The surface this binder covers on ComR, an HTH-type transcriptional repressor, is mostly helical, with loops at its margins. It combines a nonpolar stretch, rich in leucine and alanine, with many charged arginines and glutamates.

Target sequence: MGRPRQFDPETAVDQAMEVFWRKGYAGTTPQDLVDALGIGKGSLYNAFGSKHALFERALRRYRDTQAQRLIALFESEGPVKERLRAALELLVALDFADPDRRGCMAVNAAAELAGTDPTSSELVREMFARTESALQALVEEGKRSGEIAPNRNAACVGSLLLNTVVGLRVTARVAEGPEGTHRTIRAVLDLL

Starting binder, a 64-residue minibinder: MSLSEKEKKKKRKKKANKKYYKILQEFQEDIIRLDKEGASKEEWNKLKEAILKSAEDYEEALSQ

All structures here are generated by modelling, and all effects on binding are predicted from them rather than measured.

The binder meets the target with two helices. Helix 1 reaches from target Glu179 across Val92, Ala93 and Leu90 to Arg69, and helix 2 returns past target Glu77, Glu82 and Glu89. Each design is built from, and compared with, the best so far, called the incumbent. At first this is the starting binder.

## Design 1: I31E and Y58E

Together, I31E in helix 1 and Y58E in helix 2 are computed to be strongly unfavorable. In the incumbent, binder Ile31 rests against target Arg69 and Leu90, and binder Tyr58 against target Pro178 and His182. With the glutamates, no reliable binding arrangement emerges. Putting charges in place of these packing groups may be costly, but the two effects cannot be separated.

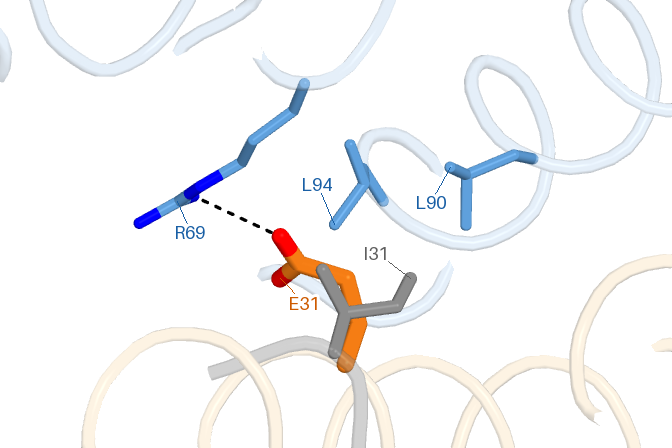
The I31E swap beside target Arg69, Leu90 and Leu94, with the old side chain gray, the new one orange and target residues blue. In every panel, a dashed line is a polar contact in that particular model; only those that persist from model to model count as bonds in the text.

## Design 2: L52E

L52E, in helix 2, is computed to be unfavorable by a large margin. Binder Leu52 lies against target Glu82, Arg85 and Ala86, whereas the glutamate version cannot be placed with confidence. Charged residues have nonpolar stems, and leucine probably uses these as a packing surface. Glutamate would cover them less well and bring its charge near Glu82.

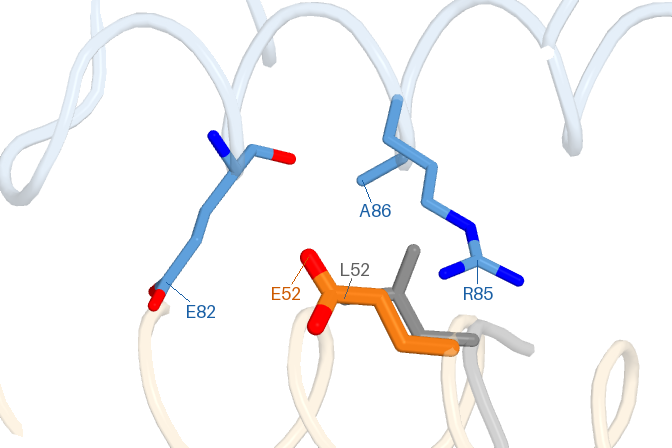
L52E with target Glu82, Arg85 and Ala86.

## Design 3: K41L and A55Q

The helix 2 swaps K41L and A55Q are computed to be very unfavorable as a pair. Binder Lys41 forms a salt bridge with target Glu77, and binder Ala55 sits against target Glu89. Leucine cannot make that bridge, and glutamine may crowd the space alanine occupies. The new interface is too uncertain to show which matters.

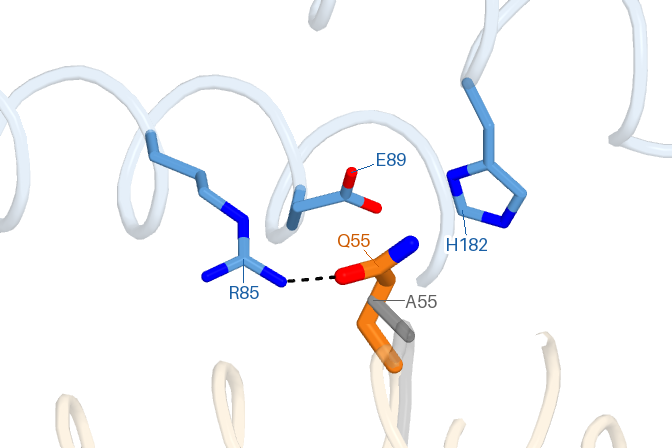
A55Q with target Arg85, Glu89 and His182.

## Design 4: K48R

Although it preserves the charge, K48R in helix 2 is computed to be strongly unfavorable. Binder Lys48 hydrogen-bonds to the backbone of target Glu77, forms a salt bridge with Glu82 and touches Ala86. Arginine could in principle do the same, but this design has no dependable placement, so its contacts offer no explanation.

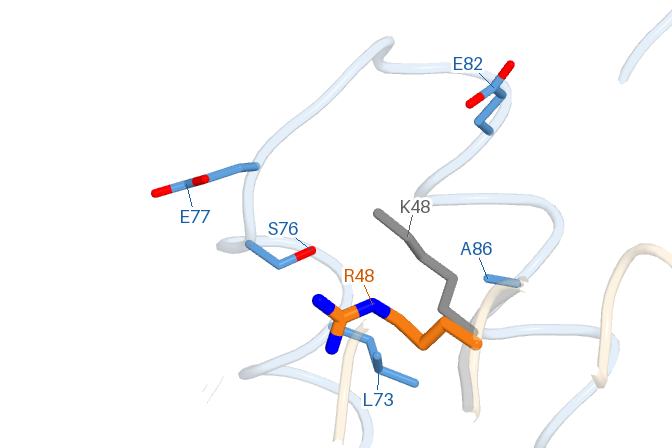
K48R with target Leu73, Ser76, Glu77, Glu82 and Ala86.

## Design 5: K48S

K48S is computed to be unfavorable, though less severely. Again the binder's position is uncertain. Serine is short and neutral, so it presumably cannot replace lysine's reach to the target Glu77 backbone or its pairing with Glu82.

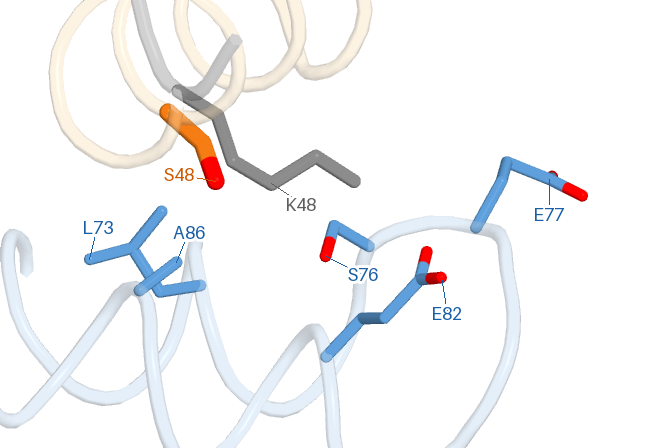
K48S with target Leu73, Ser76, Glu77, Glu82 and Ala86.

## Design 6: N17Q

In helix 1, N17Q is computed to be unfavorable. Binder Asn17 only grazes target Gly177 and Pro178, while the longer glutamine hydrogen-bonds to target Glu179. Binder Tyr58 also gains a hydrogen bond to Glu179, and binder Asn45 bonds to target Glu77. However, binder Lys13 and Lys41 lose their salt bridges to those same glutamates. The neutral bonds apparently do not repay the loss of the charged pairs.

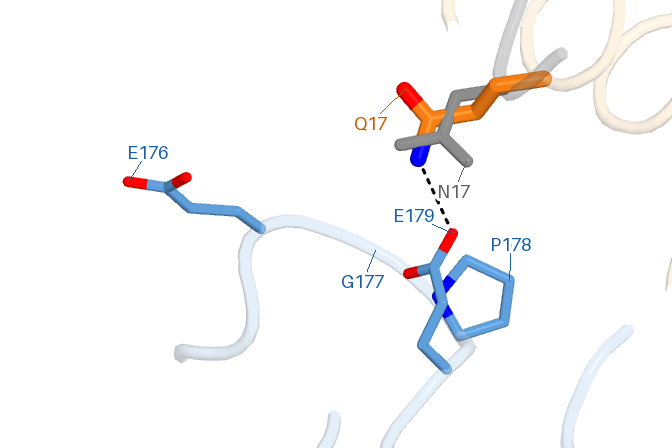
N17Q with target Glu176, Gly177, Pro178 and Glu179.

## Design 7: D35N and L52Y

Combining D35N in helix 1 with L52Y in helix 2 is computed to be heavily unfavorable, and leaves no trustworthy model of the complex. Asparagine lacks the charge that binder Asp35 uses to pair with target Arg69. Tyrosine puts a broad ring where binder Leu52 fits against target Glu82, Arg85 and Ala86. Either swap could be responsible.

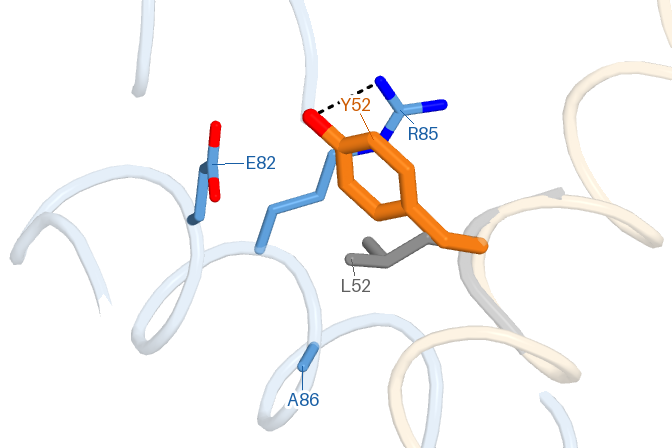
L52Y with target Glu82, Arg85 and Ala86.

## Design 8: I31L and K48R

I31L together with K48R is computed to be unfavorable. Binder Leu31 keeps isoleucine's contacts with target Arg69 and Leu90. Binder Arg48 retains the Glu77 backbone bond, the Glu82 salt bridge and the Ala86 contact, and also touches target Arg83. Elsewhere, binder Gln28 loses its hydrogen bond to the target Leu94 backbone.

The setback is smaller than with K48R alone. Arginine can evidently reproduce lysine's interactions in the model, so missing bonds at position 48 do not explain this result.

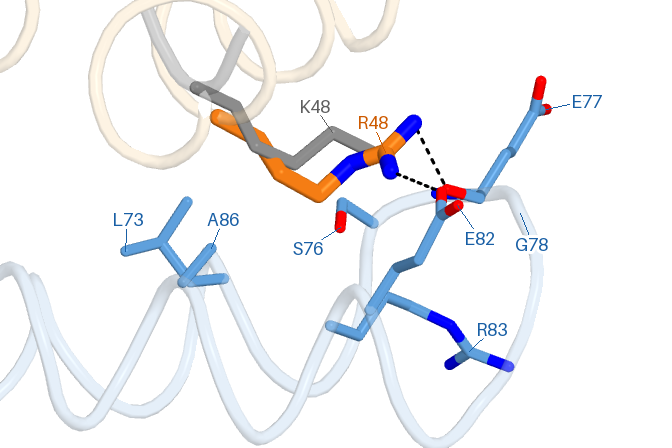
K48R with target Leu73, Ser76, Glu77, Gly78, Glu82, Arg83 and Ala86.

## Design 9: L52W

With L52W, the change is computed to be highly unfavorable. Leucine's fit against target Glu82, Arg85 and Ala86 gives way to an unresolved interface. Tryptophan offers plenty of nonpolar surface, but its rigid rings may be too bulky here.

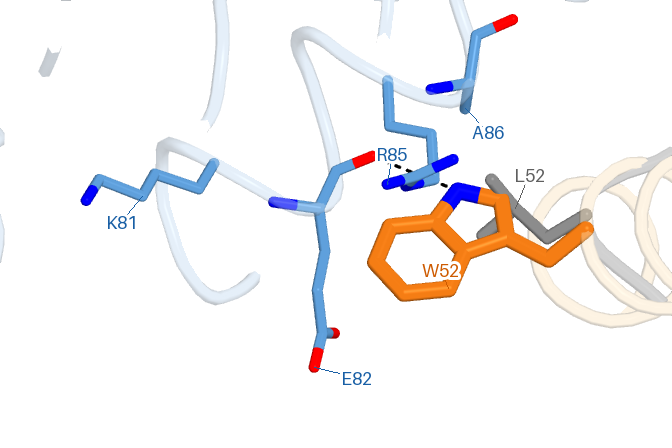
L52W with target Lys81, Glu82, Arg85 and Ala86.

## Design 10: L24E and L62H

The pairing of L24E in helix 1 and L62H in helix 2 is computed to be strongly unfavorable. Binder Leu24 covers target Val92 and Ala93, and binder Leu62 leans on target Glu179. The altered binder finds no convincing position. Burying glutamate against nonpolar residues is a plausible cause, although histidine may contribute.

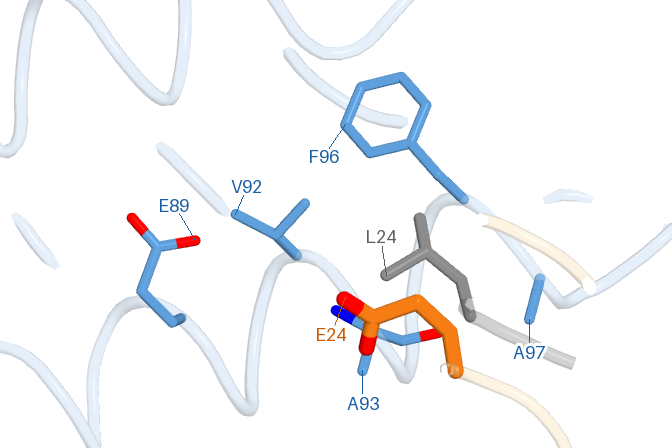
L24E with target Glu89, Val92, Ala93, Phe96 and Ala97.

## Design 11: L52N

L52N is computed to be unfavorable, though milder than the earlier swaps at this position. Its placement is also uncertain. Asparagine is roughly leucine's size but polar, and probably covers target Glu82, Arg85 and Ala86 poorly. Taken together, the variants suggest that position 52 needs both moderate size and nonpolar character.

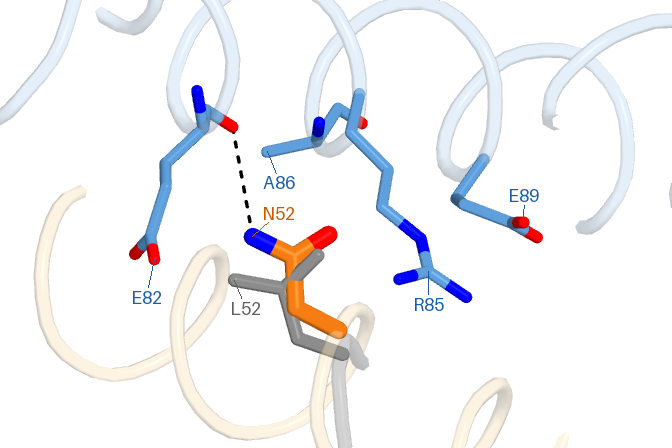
L52N with target Glu82, Arg85, Ala86 and Glu89.

## Design 12: I31S

I31S is computed to be strongly favorable, and this design becomes the incumbent. Binder Ser31 still touches target Arg69 and Leu90, and adds a hydrogen bond to Arg69. Binder Trp44, in helix 2, now settles against target Arg69, Ala72 and Leu73. In exchange, binder Tyr21 loses its bond to the target Glu176 backbone, and binder Gln28 loses its Leu94 backbone bond and its packing against Ala97.

A small hydroxyl-bearing side chain may both engage Arg69 and make room for the tryptophan. The leucine and glutamate tried here alongside other swaps are both larger.

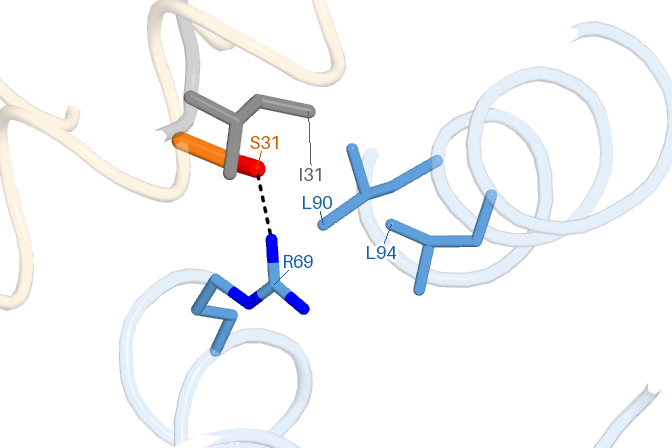
I31S with target Arg69, Leu90 and Leu94.

## Design 13: W44A and E59K

On this new incumbent, the helix 2 swaps W44A and E59K are computed to be very unfavorable. Binder Ala44 reaches only target Ala72, giving up tryptophan's contacts with Arg69 and Leu73. Binder Glu59 forms salt bridges with target Arg85 and Arg186, despite lying near Glu89, whereas Lys59 holds no lasting contact.

Binder Gln28 regains its Leu94 backbone bond and binder Asp35 gains contacts with target Thr65 and the Arg69 backbone, while binder Tyr21 leaves target Phe96. Lost packing and lost charge pairing probably both matter, in unknown proportions.

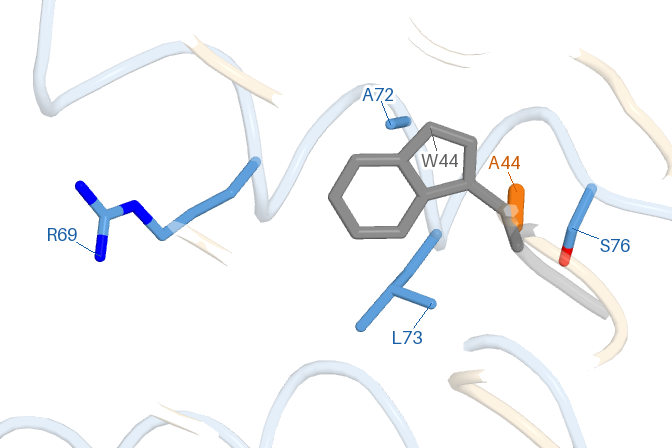
W44A with target Arg69, Ala72, Leu73 and Ser76.

## Design 14: F27I and Q28K

The neighboring helix 1 swaps F27I and Q28K are computed to be favorable, and both are carried into the new incumbent. Binder Phe27 and Gln28 only skim the target around Ala93. Now Ile27 rests on Ala93, and Lys28 lies along Ala93 and Leu94. Binder Glu59 also gains a hydrogen bond to target His182.

Closer coverage of the nonpolar stretch seems to outweigh placing lysine's charge near target Arg102. Neither swap can be credited alone.

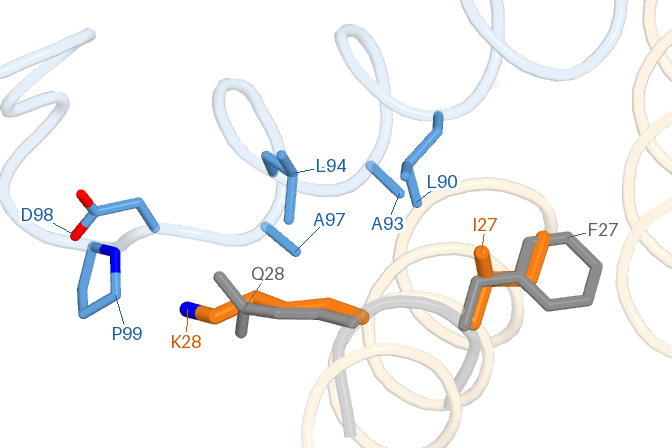
F27I and Q28K with target Leu90, Ala93, Leu94, Ala97, Asp98 and Pro99.

## Design 15: K28W and Y58R

K28W with Y58R is computed to be unfavorable by a wide margin. Binder Trp28 keeps target Leu94 but leaves Ala93, reaching Gln66, Arg69 and Leu90 instead. Binder Arg58 keeps target His182 but loses Pro178.

Binder Tyr20 also loses Pro178 and its hydrogen bond to His182, turning to target Glu89. Binder Tyr21 gains Ala93, and binder Leu24 loses Val92. This rearrangement suggests that the pair disturbs the tyrosines' seat around Pro178, though either swap might drive it.

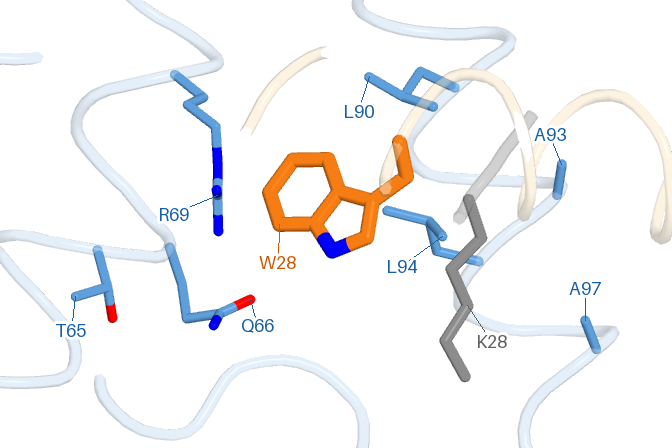
K28W with target Thr65, Gln66, Arg69, Leu90, Ala93, Leu94 and Ala97.

## What the target wants

Design 14 is the best overall, carrying F27I, Q28K and I31S. It is predicted to bind far better than the starting binder, with a confidently modelled interface.

Its sequence: MSLSEKEKKKKRKKKANKKYYKILQEIKEDSIRLDKEGASKEEWNKLKEAILKSAEDYEEALSQ

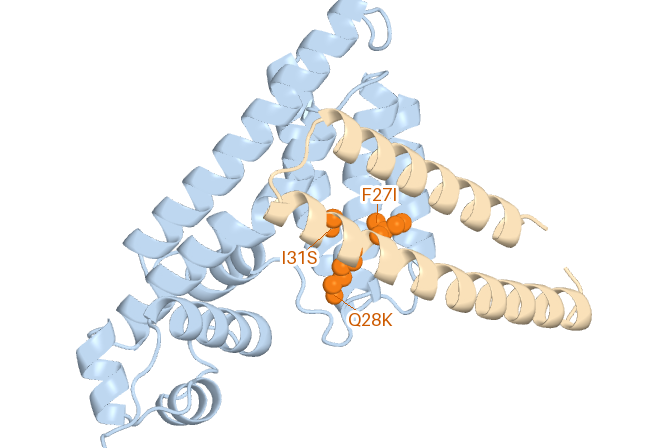
The whole final complex, with the target pale blue, the binder pale orange and side chains that differ from the start as orange spheres.

The predictions favor a small hydrogen-bonding residue at binder position 31, facing target Arg69, and leucine at 52, over target Glu82, Arg85 and Ala86. They favor lysine at 48, reaching the Glu77 backbone and Glu82. Single swaps support these preferences directly.

Evidence from paired swaps and modelled contacts is less specific. It points to aliphatic surface from binder Leu24, Ile27 and the stem of Lys28 over target Val92, Ala93 and Leu94. It also favors aromatic rings, with binder Trp44 against target Arg69, Ala72 and Leu73, and binder Tyr20, Tyr21 and Tyr58 around target Pro178. Complementary charges complete the interface: binder Glu59 faces target Arg85 and Arg186, and binder Lys13 faces target Glu179.

The predictions discourage bulky or polar replacements at 52, arginine or serine at 48, and lengthening Asn17 to glutamine. More tentatively, they warn against putting charges in place of Leu24 or Tyr58, shrinking Trp44, or reversing the charge at 59.